Student: The target is a type II toxin-antitoxin system YafQ family toxin from Bacteroidota: MTPLRKSETETPLHTNLSTIFYQASAVKYRIETPASFTKALKRCLKRGLKYENFEYVVKMLAKSGNLPPKYRQHKLSGKYDGLWECHIQPDWLLIWRQDDEKLVLVMINTGSHSDLF

The starting antibody Fv is: VH: QVQLVQSGAEVKKPGASVKVSCETSGYLFHINAISWVRQAPGHGLEWMGWIVILVGIPNYAQKLQGRVTMTTDTSTSTAYMELRSLRSDDTAVYYCARISQKPLLKSYWGQGTLVTVSS VL: DIQMTQSPSSVSASVGDRVTITCRASQGIDNELAWFQHKPGKAPKLLIYAASNLDSGVPSRFSGSGSGTDFTLTISSLQPEDFATYYCQQYYSYRRTFGQGTRLEIK

Structure prediction before any mutation:
């Protein structure tokens, strides 16, 4: 899997106040998807979980590193210290590492609560 | 700007194959799912299938299973749809699209590719 | 596959008219239904998602309703730019399907 960016098109932020979520060419972070993550994602899709829900969450993360409150984004602690988690939908979790110096989000794992914990 | 640019019109004979390209520009190609939709003259829209690029797994409409192949080339950010064993009723405008049913993800469509299948 | 049946096949109407188009699914699809507008020579345009939510920039004269198997698109006061073919699409199933379309023509 090619996890890396195409040469990202840097698009200036416009004064349009409609939404920061709708600037499709404006991204802050590269997304990396290691093979282990891709394997976990395939498992979710085979269960019938909807890819567009994952796509939406990742595209919002790529734009700003932040999600609306309904996704329950939060930092994990303890064993997973330094990693982030959100709820793509009920019982579908996404775990990633966020590097704000390199502007990279590394997708770590995804699945149900029982898959991951 | 997200943009989908398709290859040019094609004229084919029955029994041949056609491969339509869809070059994307913008960000996060590998995260996208690309759909293919066609419309024959005088007919409605027909969903042909889609490919989830990140995992490389296509899903085809049942009636096209066995005749269609959807692929991608991540180095050029291009999706492909190949339809084999062409018949005259495959004459249609073929669209690639990133179709979203989420309000914050815009849907984007290619300009369409006319494929004419004639004896 | 889930079959989507639209009614009517065509509608002849005048500017200012109220038009209602229905779409019936062969099985329950919750609210996972979209409505598209398609004009000749242009790519289709999303109008409604999740049965009743307008996509960004779609005029408020468009509305959608329904859940389960029966869905309705309503245009409350037709404008000249609304003459087009309208399609419902279910996205409940992995294999999406369109309805056969409803042509809305000027009277």
């Amino acid at each position: 899997m090619t996890p890396l960016r195409k040469s990202e098109t840097e698009t200036p932020l416009h004064t349009n106040l409609s939404t920061i979520f709708y600037q499709a060419s404006a991204v802050k972070y590269r997304i990396e998807t290691p093979a282990s993550f891709t394997k976990a994602l395939k498992r979710c899709l085979k269960r019938g979980l909807k890819y567009e829900n994952f796509e939406y969450v990742v595209k919002m993360l790529a734009k700003s590193g932040n999600l609306p409150p309904k996704y329950r984004q939060h930092k994990l602690s303890g064993k997973y210290d330094g990693l982030w988690e959100c709820h793509i939908q009920p019982d579908w979790l996404l775990i990633w590492r966020q590097d704000d110096e390199k502007l990279v989000l590394v997708m770590i794992n995804t699945g149900s609560h029982s898959d991951l914990f | 700007q997200v943009q989908l640019v398709q290859s040019g019109a094609e004229v084919k004979k029955p029994g041949a194959s056609v491969k339509v390209s869809c070059e994307t520009s913008g960000y996060l190609f590998h995260i996208n799912a690309i759909s293919w939709v066609r419309q024959a003259p005088g007919h409605g829209l027909e969903w042909m299938g889609w490919i989830v690029i990140l995992v490389g797994i296509p899903n085809y409409a049942q009636k096209l299973q066995g005749r269609v192949t959807m692929t991608t080339d991540t180095s050029t950010s291009t999706a492909y749809m190949e339809l084999r064993s062409l018949r005259s009723d495959d004459t249609a405008v073929y669209y690639c699209a990133r179709i979203s049913q989420k309000p914050l993800l815009k849907s984007y469509w290619g300009q369409g590719t006319l494929v004419t299948v004639s004896s | 596959d889930i079959q989507m049946t639209q009614s009517p096949s065509s509608v002849s109407a005048s500017v200012g008219d109220r038009v209602t188009i229905t779409c019936r699914a062969s099985q329950g699809i919750d609210n996972e239904l979209a409505w598209f507008q398609h004009k000749p020579g242009k790519a289709p345009k999303l109008l409604i998602y999740a049965a009743s939510n307008l996509d960004s920039g779609v005029p408020s004269r468009f509305s959608g309703s329904g859940s389960g198997t029966d869905f309705t698109l309503t245009i409350s006061s037709l404008q000249p730019e609304d003459f087009a073919t309208y399609y419902c699409q279910q996205y409940y199933s992995y294999r999406r399907t369109f309805g056969q379309g409803t042509r809305l023509e000027i009277k």

Tutor: All structures and outcomes here are computed, so "better" and "worse" reflect predictions rather than measured affinities.

Student: Numbering sequentially along each chain, what is the expected binding outcome of VH I31D with VL R96K?

Tutor: Probably much diminished binding. In the reference, our starting design, VH Ile31 in CDR-H1 rests on target Val58 and hydrogen-bonds through its backbone to target Tyr51. VL Arg96 in CDR-L3 forms a salt bridge with target Glu52. The variant has no reliable pose, so its contacts are unknown, but aspartate may be costly in a nonpolar spot.

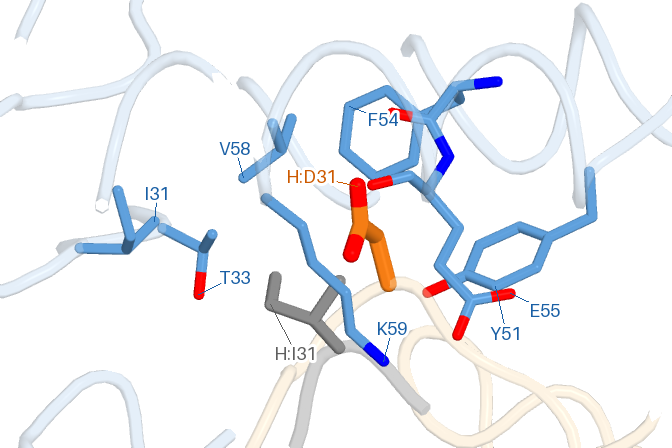
VH I31D, laid onto the reference pose near target Tyr51, Phe54 and Val58, with the old side chain gray, the new one orange and target residues blue. Here and below, any dashes link polar atoms that lie close in one sampled model; only those that persist from model to model count as bonds in the text.

Student: How is binding affected by VH L54Y and Q101R?

Tutor: Very negatively, the prediction says. VH Leu54 in CDR-H2 nestles against target Thr33, Leu41 and Phe54, while VH Gln101 in CDR-H3 only grazes target Glu52. No dependable complex emerges. Tyrosine may fit the leucine's site poorly, though the arginine could also be responsible.

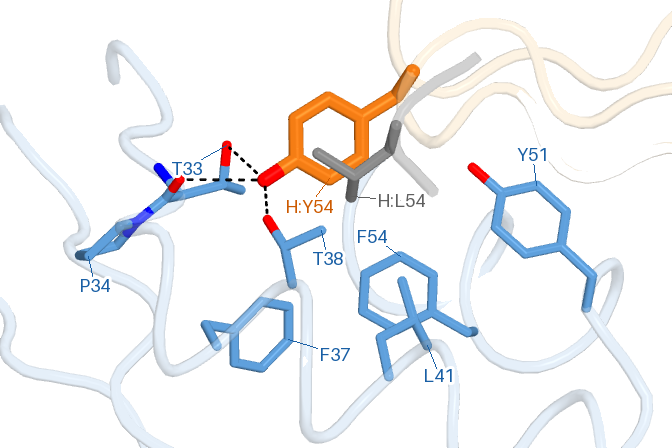
VH L54Y with target Thr33, Leu41 and Phe54.

Student: What do VH I53E and VL E32S do to the strength of the complex?

Tutor: They are predicted to weaken it greatly, leaving the pose uncertain. VH Ile53 has no steady target contact, but VL Glu32 in CDR-L1 pairs with target Lys50. Serine lacks the charge for that salt bridge, which may contribute.

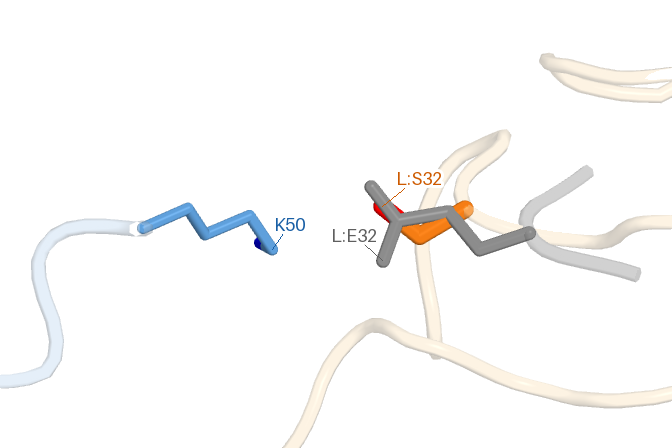
VL E32S beside target Lys50.

Student: What's the effect of VL Y92N and Y94F on binding?

Tutor: Negative, and strongly so in the prediction. In CDR-L3, the Tyr92 backbone hydrogen-bonds to target Lys50, and Tyr94 just brushes target Leu45. Asparagine could in principle keep a backbone bond, so these contacts don't explain why a credible pose is lost.

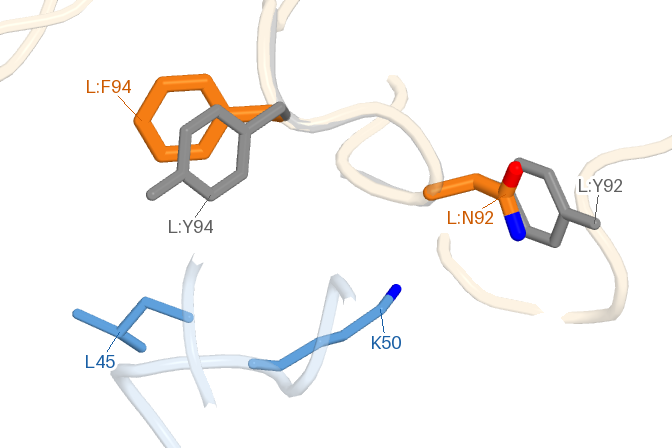
VL Y92N and Y94F on the reference pose, with target Leu45 and Lys50.

Student: In which direction do VH L28R and VL E32D shift predicted affinity?

Tutor: Steeply downward, with no settled pose. VH Leu28 lies against target Ile31, Lys59 and Ala62, so arginine would bring positive charge to a largely nonpolar contact beside a lysine. VL Asp32 keeps its charge but may be too short to reach target Lys50.

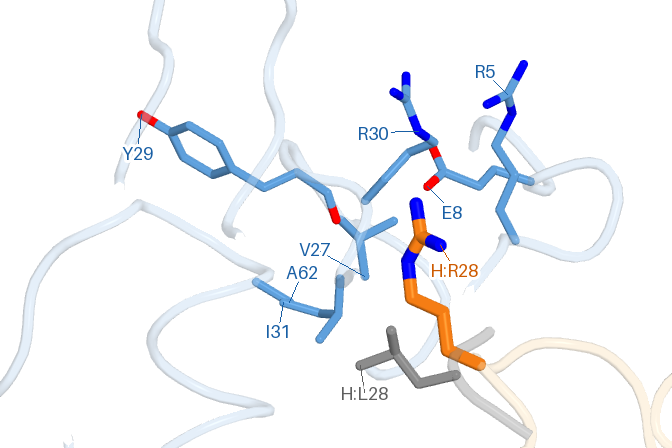
VH L28R on the reference pose, near target Val27, Ile31 and Ala62.

Student: Good or bad for binding: VH I31W with P103M?

Tutor: Predicted to be very bad, and the antibody can't be placed reliably. Tryptophan may crowd the spot where VH Ile31 meets target Val58. VH Pro103 makes no lasting target contact, but replacing a proline could loosen CDR-H3.

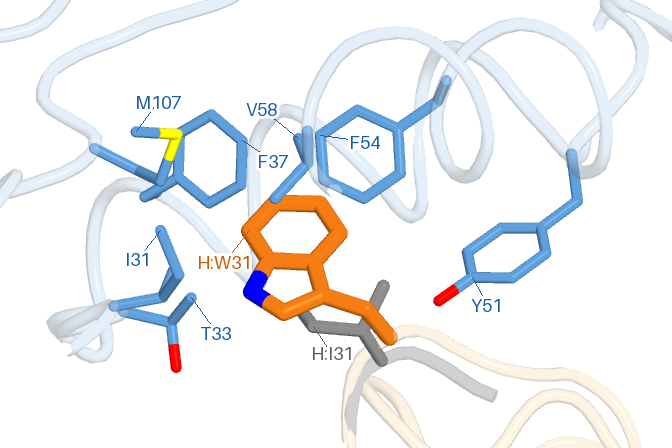
VH I31W on the reference pose, among target Tyr51, Phe54 and Val58.

Student: What outcome is expected from VH V52I with VL Y94F?

Tutor: Probably far weaker binding, again without a trustworthy pose. VH Val52 touches target Tyr51, where an extra carbon may not fit. VL Y94F has now appeared in two poor variants, but never alone, so its share is unknown.

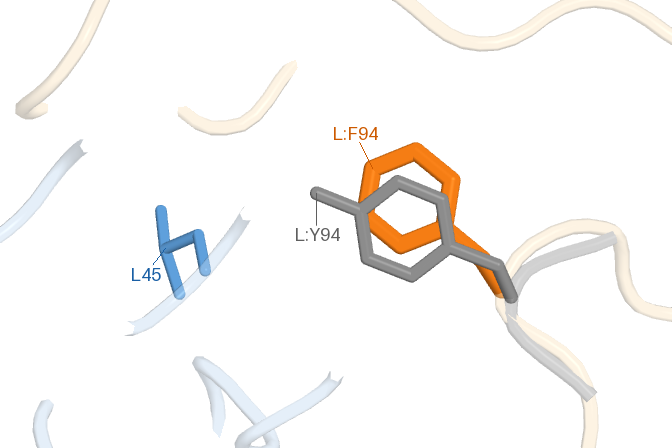
VL Y94F on the reference pose, beside target Leu45.

Student: How is binding affected by VH Y27E and R98Y?

Tutor: Very negatively, as modelled, with no clear pose. VH Tyr27 covers target Ala24 and Val27, small nonpolar residues that offer glutamate little. VH Arg98 sits near the like-charged target Lys59 but bridges to target Glu55, and tyrosine gives up that pairing.

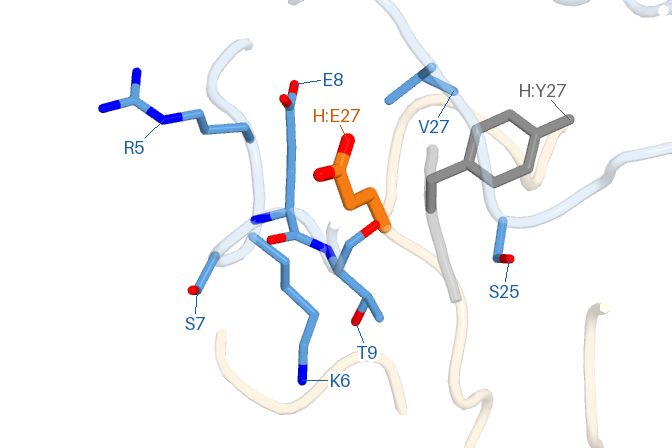
VH Y27E on the reference pose, near target Ser25 and Val27.

Student: What do VH A33T, I57F and K102R do to the complex?

Tutor: They are expected to weaken it severely, and no convincing pose remains. VH Ala33 contacts target Tyr51, VH Ile57 leans on target Lys42, and VH Lys102 touches target Tyr56 and hydrogen-bonds to target Asn53. All three side chains grow, so crowding is plausible.

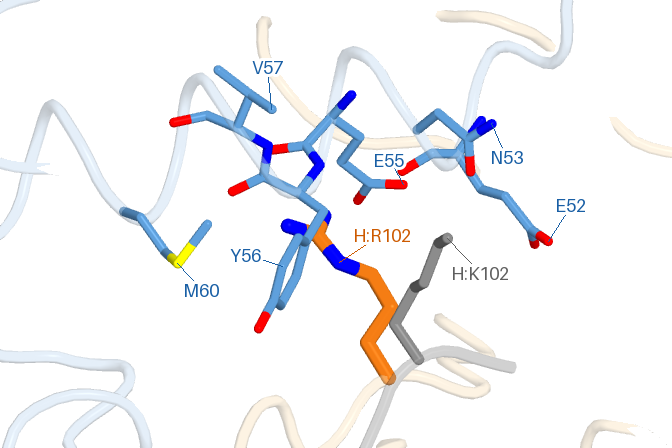
VH K102R on the reference pose, with target Glu52, Asn53 and Tyr56.

Student: What's the effect of VH L54I and L105Y?

Tutor: Negative, by a wide predicted margin, with the pose unresolved. Isoleucine branches nearer the backbone than VH Leu54, which may spoil the fit against target Leu41 and Phe54. VH Leu105 lies along target Tyr56 and Lys59, where a ring may be too bulky.

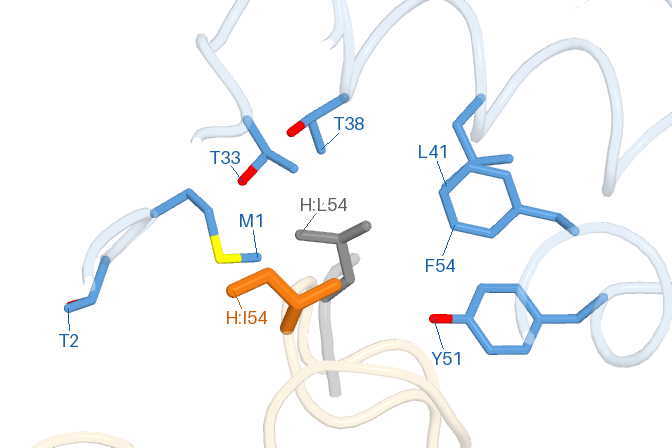
VH L54I on the reference pose, with target Thr33, Leu41 and Phe54.

Student: Which way do VH Y27S, L54Y and L104V shift affinity?

Tutor: Downward; affinity likely drops sharply, and the pose is unreliable. Serine removes the ring that covers target Val27, valine shortens the VH Leu104 side chain that meets target Tyr56, and the VH Leu54 contact is altered again. None of these edits is carried forward, nor any earlier one.

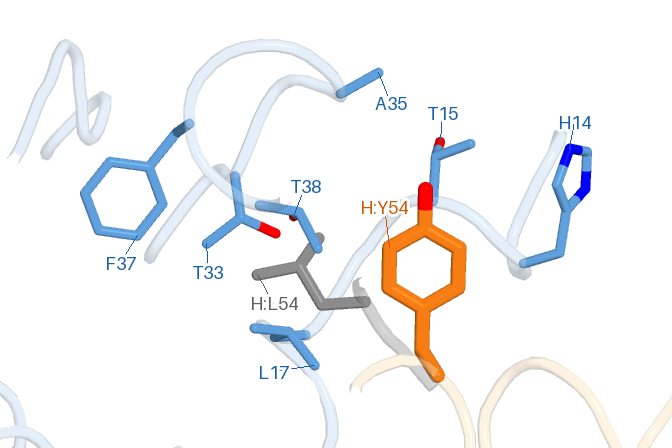
VH L54Y with target Thr33, Phe37 and Thr38.

Student: Good or bad for binding: VH N32S with L105E?

Tutor: Good, by prediction. VH Ser32 keeps the asparagine's hydrogen bond to target Lys59. VH Glu105 gives up the leucine's contact with target Tyr56, but still lies along that lysine and adds a salt bridge to it. This may outweigh repulsion from nearby target Glu55.

The pose shifts, costing VH Lys102 its packing on target Asn53 and VL Tyr91 its backbone bond to target Lys50. Both edits enter the reference.

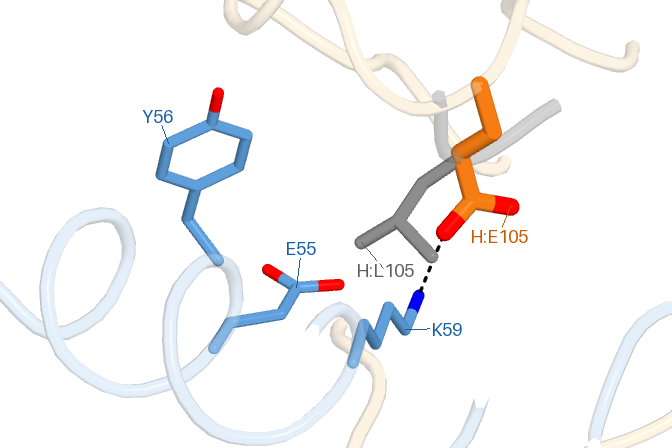
VH L105E with target Glu55, Tyr56 and Lys59.

Student: What is the expected outcome of VH V52A, Q101Y and L104G?

Tutor: Probably improved binding. VH Ala52 still touches target Tyr51, and VH Tyr101, like the glutamine, has no steady partner. VH Gly104 abandons the leucine's contacts, which in the reference cover target Tyr56, Lys59, Met60 and Lys63.

Smaller side chains may let the antibody resettle. In the shifted pose, VH Trp50 moves from target Glu52 to Tyr51, VH Val55 reaches target Leu45, and VH Glu105 bridges to target Lys63. Meanwhile VH Ile31 leaves target Lys59, and VH Leu54 leaves target Thr38. All three edits join the reference.

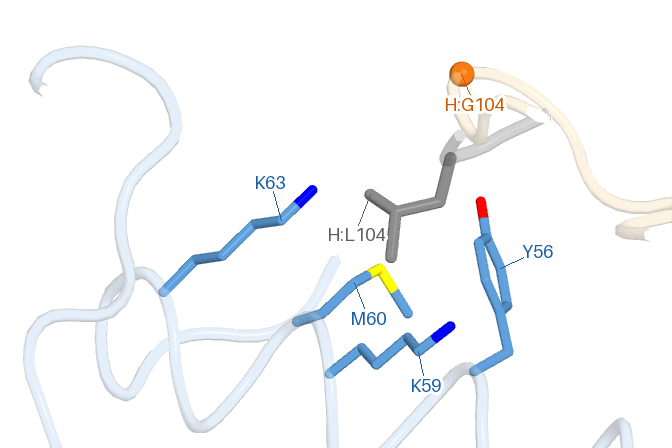
VH L104G with target Tyr56, Lys59, Met60 and Lys63.

Student: How is binding affected by VH A33S and VL R96F?

Tutor: Positively, in the prediction. VH Ser33 stays against target Tyr51 and adds a hydrogen bond to target Glu55. VL Phe96 loses the arginine's salt bridge to target Glu52 and finds no steady partner. As the pose shifts, however, VH Tyr101 meets that glutamate with packing and a backbone hydrogen bond, perhaps compensating, and VH Ser32 regains its bond to target Lys59. Both edits are kept.

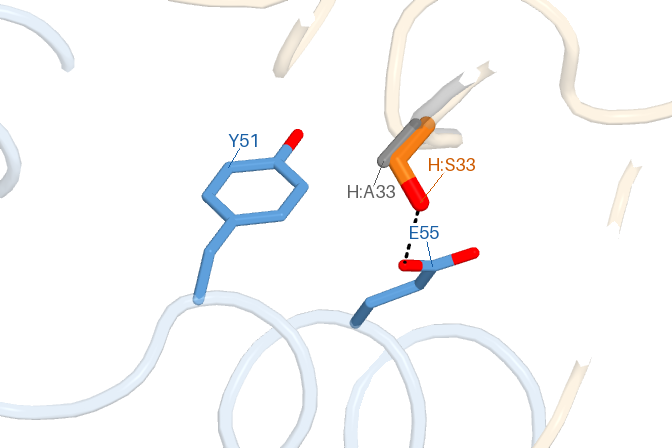
VH A33S with target Tyr51 and Glu55.

Student: Which design comes out best overall?

Tutor: This one, with a confidently modelled interface and far better predicted binding than the start. It carries VH N32S, A33S, V52A, Q101Y, L104G and L105E, plus VL R96F: VH: QVQLVQSGAEVKKPGASVKVSCETSGYLFHISSISWVRQAPGHGLEWMGWIAILVGIPNYAQKLQGRVTMTTDTSTSTAYMELRSLRSDDTAVYYCARISYKPGEKSYWGQGTLVTVSS VL: DIQMTQSPSSVSASVGDRVTITCRASQGIDNELAWFQHKPGKAPKLLIYAASNLDSGVPSRFSGSGSGTDFTLTISSLQPEDFATYYCQQYYSYRFTFGQGTRLEIK

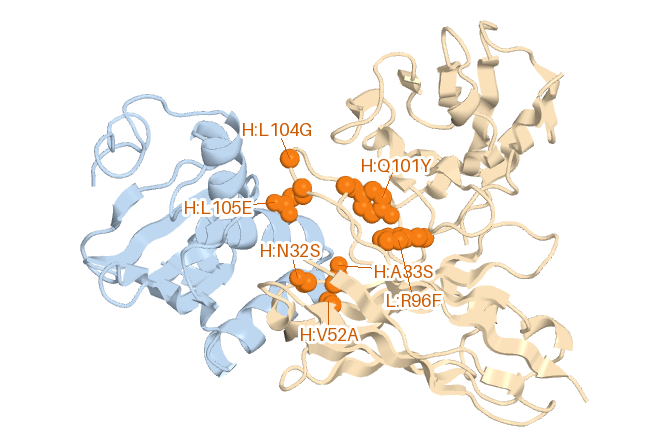
The final complex, with the target pale blue, the antibody pale orange and side chains that differ from the start as orange spheres.

Student: So what does this target want from a binder?

Tutor: No edit is tested alone, so these are inferences. The predictions favor nonpolar contacts from VH Tyr27, Leu28, Ile31, Leu54 and Val55, across target Val27, Leu41, Leu45, Phe54, Val58 and Ala62. Around target Tyr51, they favor VH Trp50 with small residues at VH 33 and 52.

They also favor acids facing lysines: VL Glu32 at target Lys50 and VH Glu105 at target Lys63. Hydrogen bonds complete the interface, from VH Ser32, Ser33, Tyr101 and Lys102 to target Lys59, Glu55, Glu52 and Asn53, respectively. Glycine suits VH 104, and the VL 96 salt bridge appears dispensable.

The predictions argue against charges at VH 27, 28 or 31, extra bulk at VH 31 or 52, replacing VH Leu54, and shortening or neutralizing VL Glu32.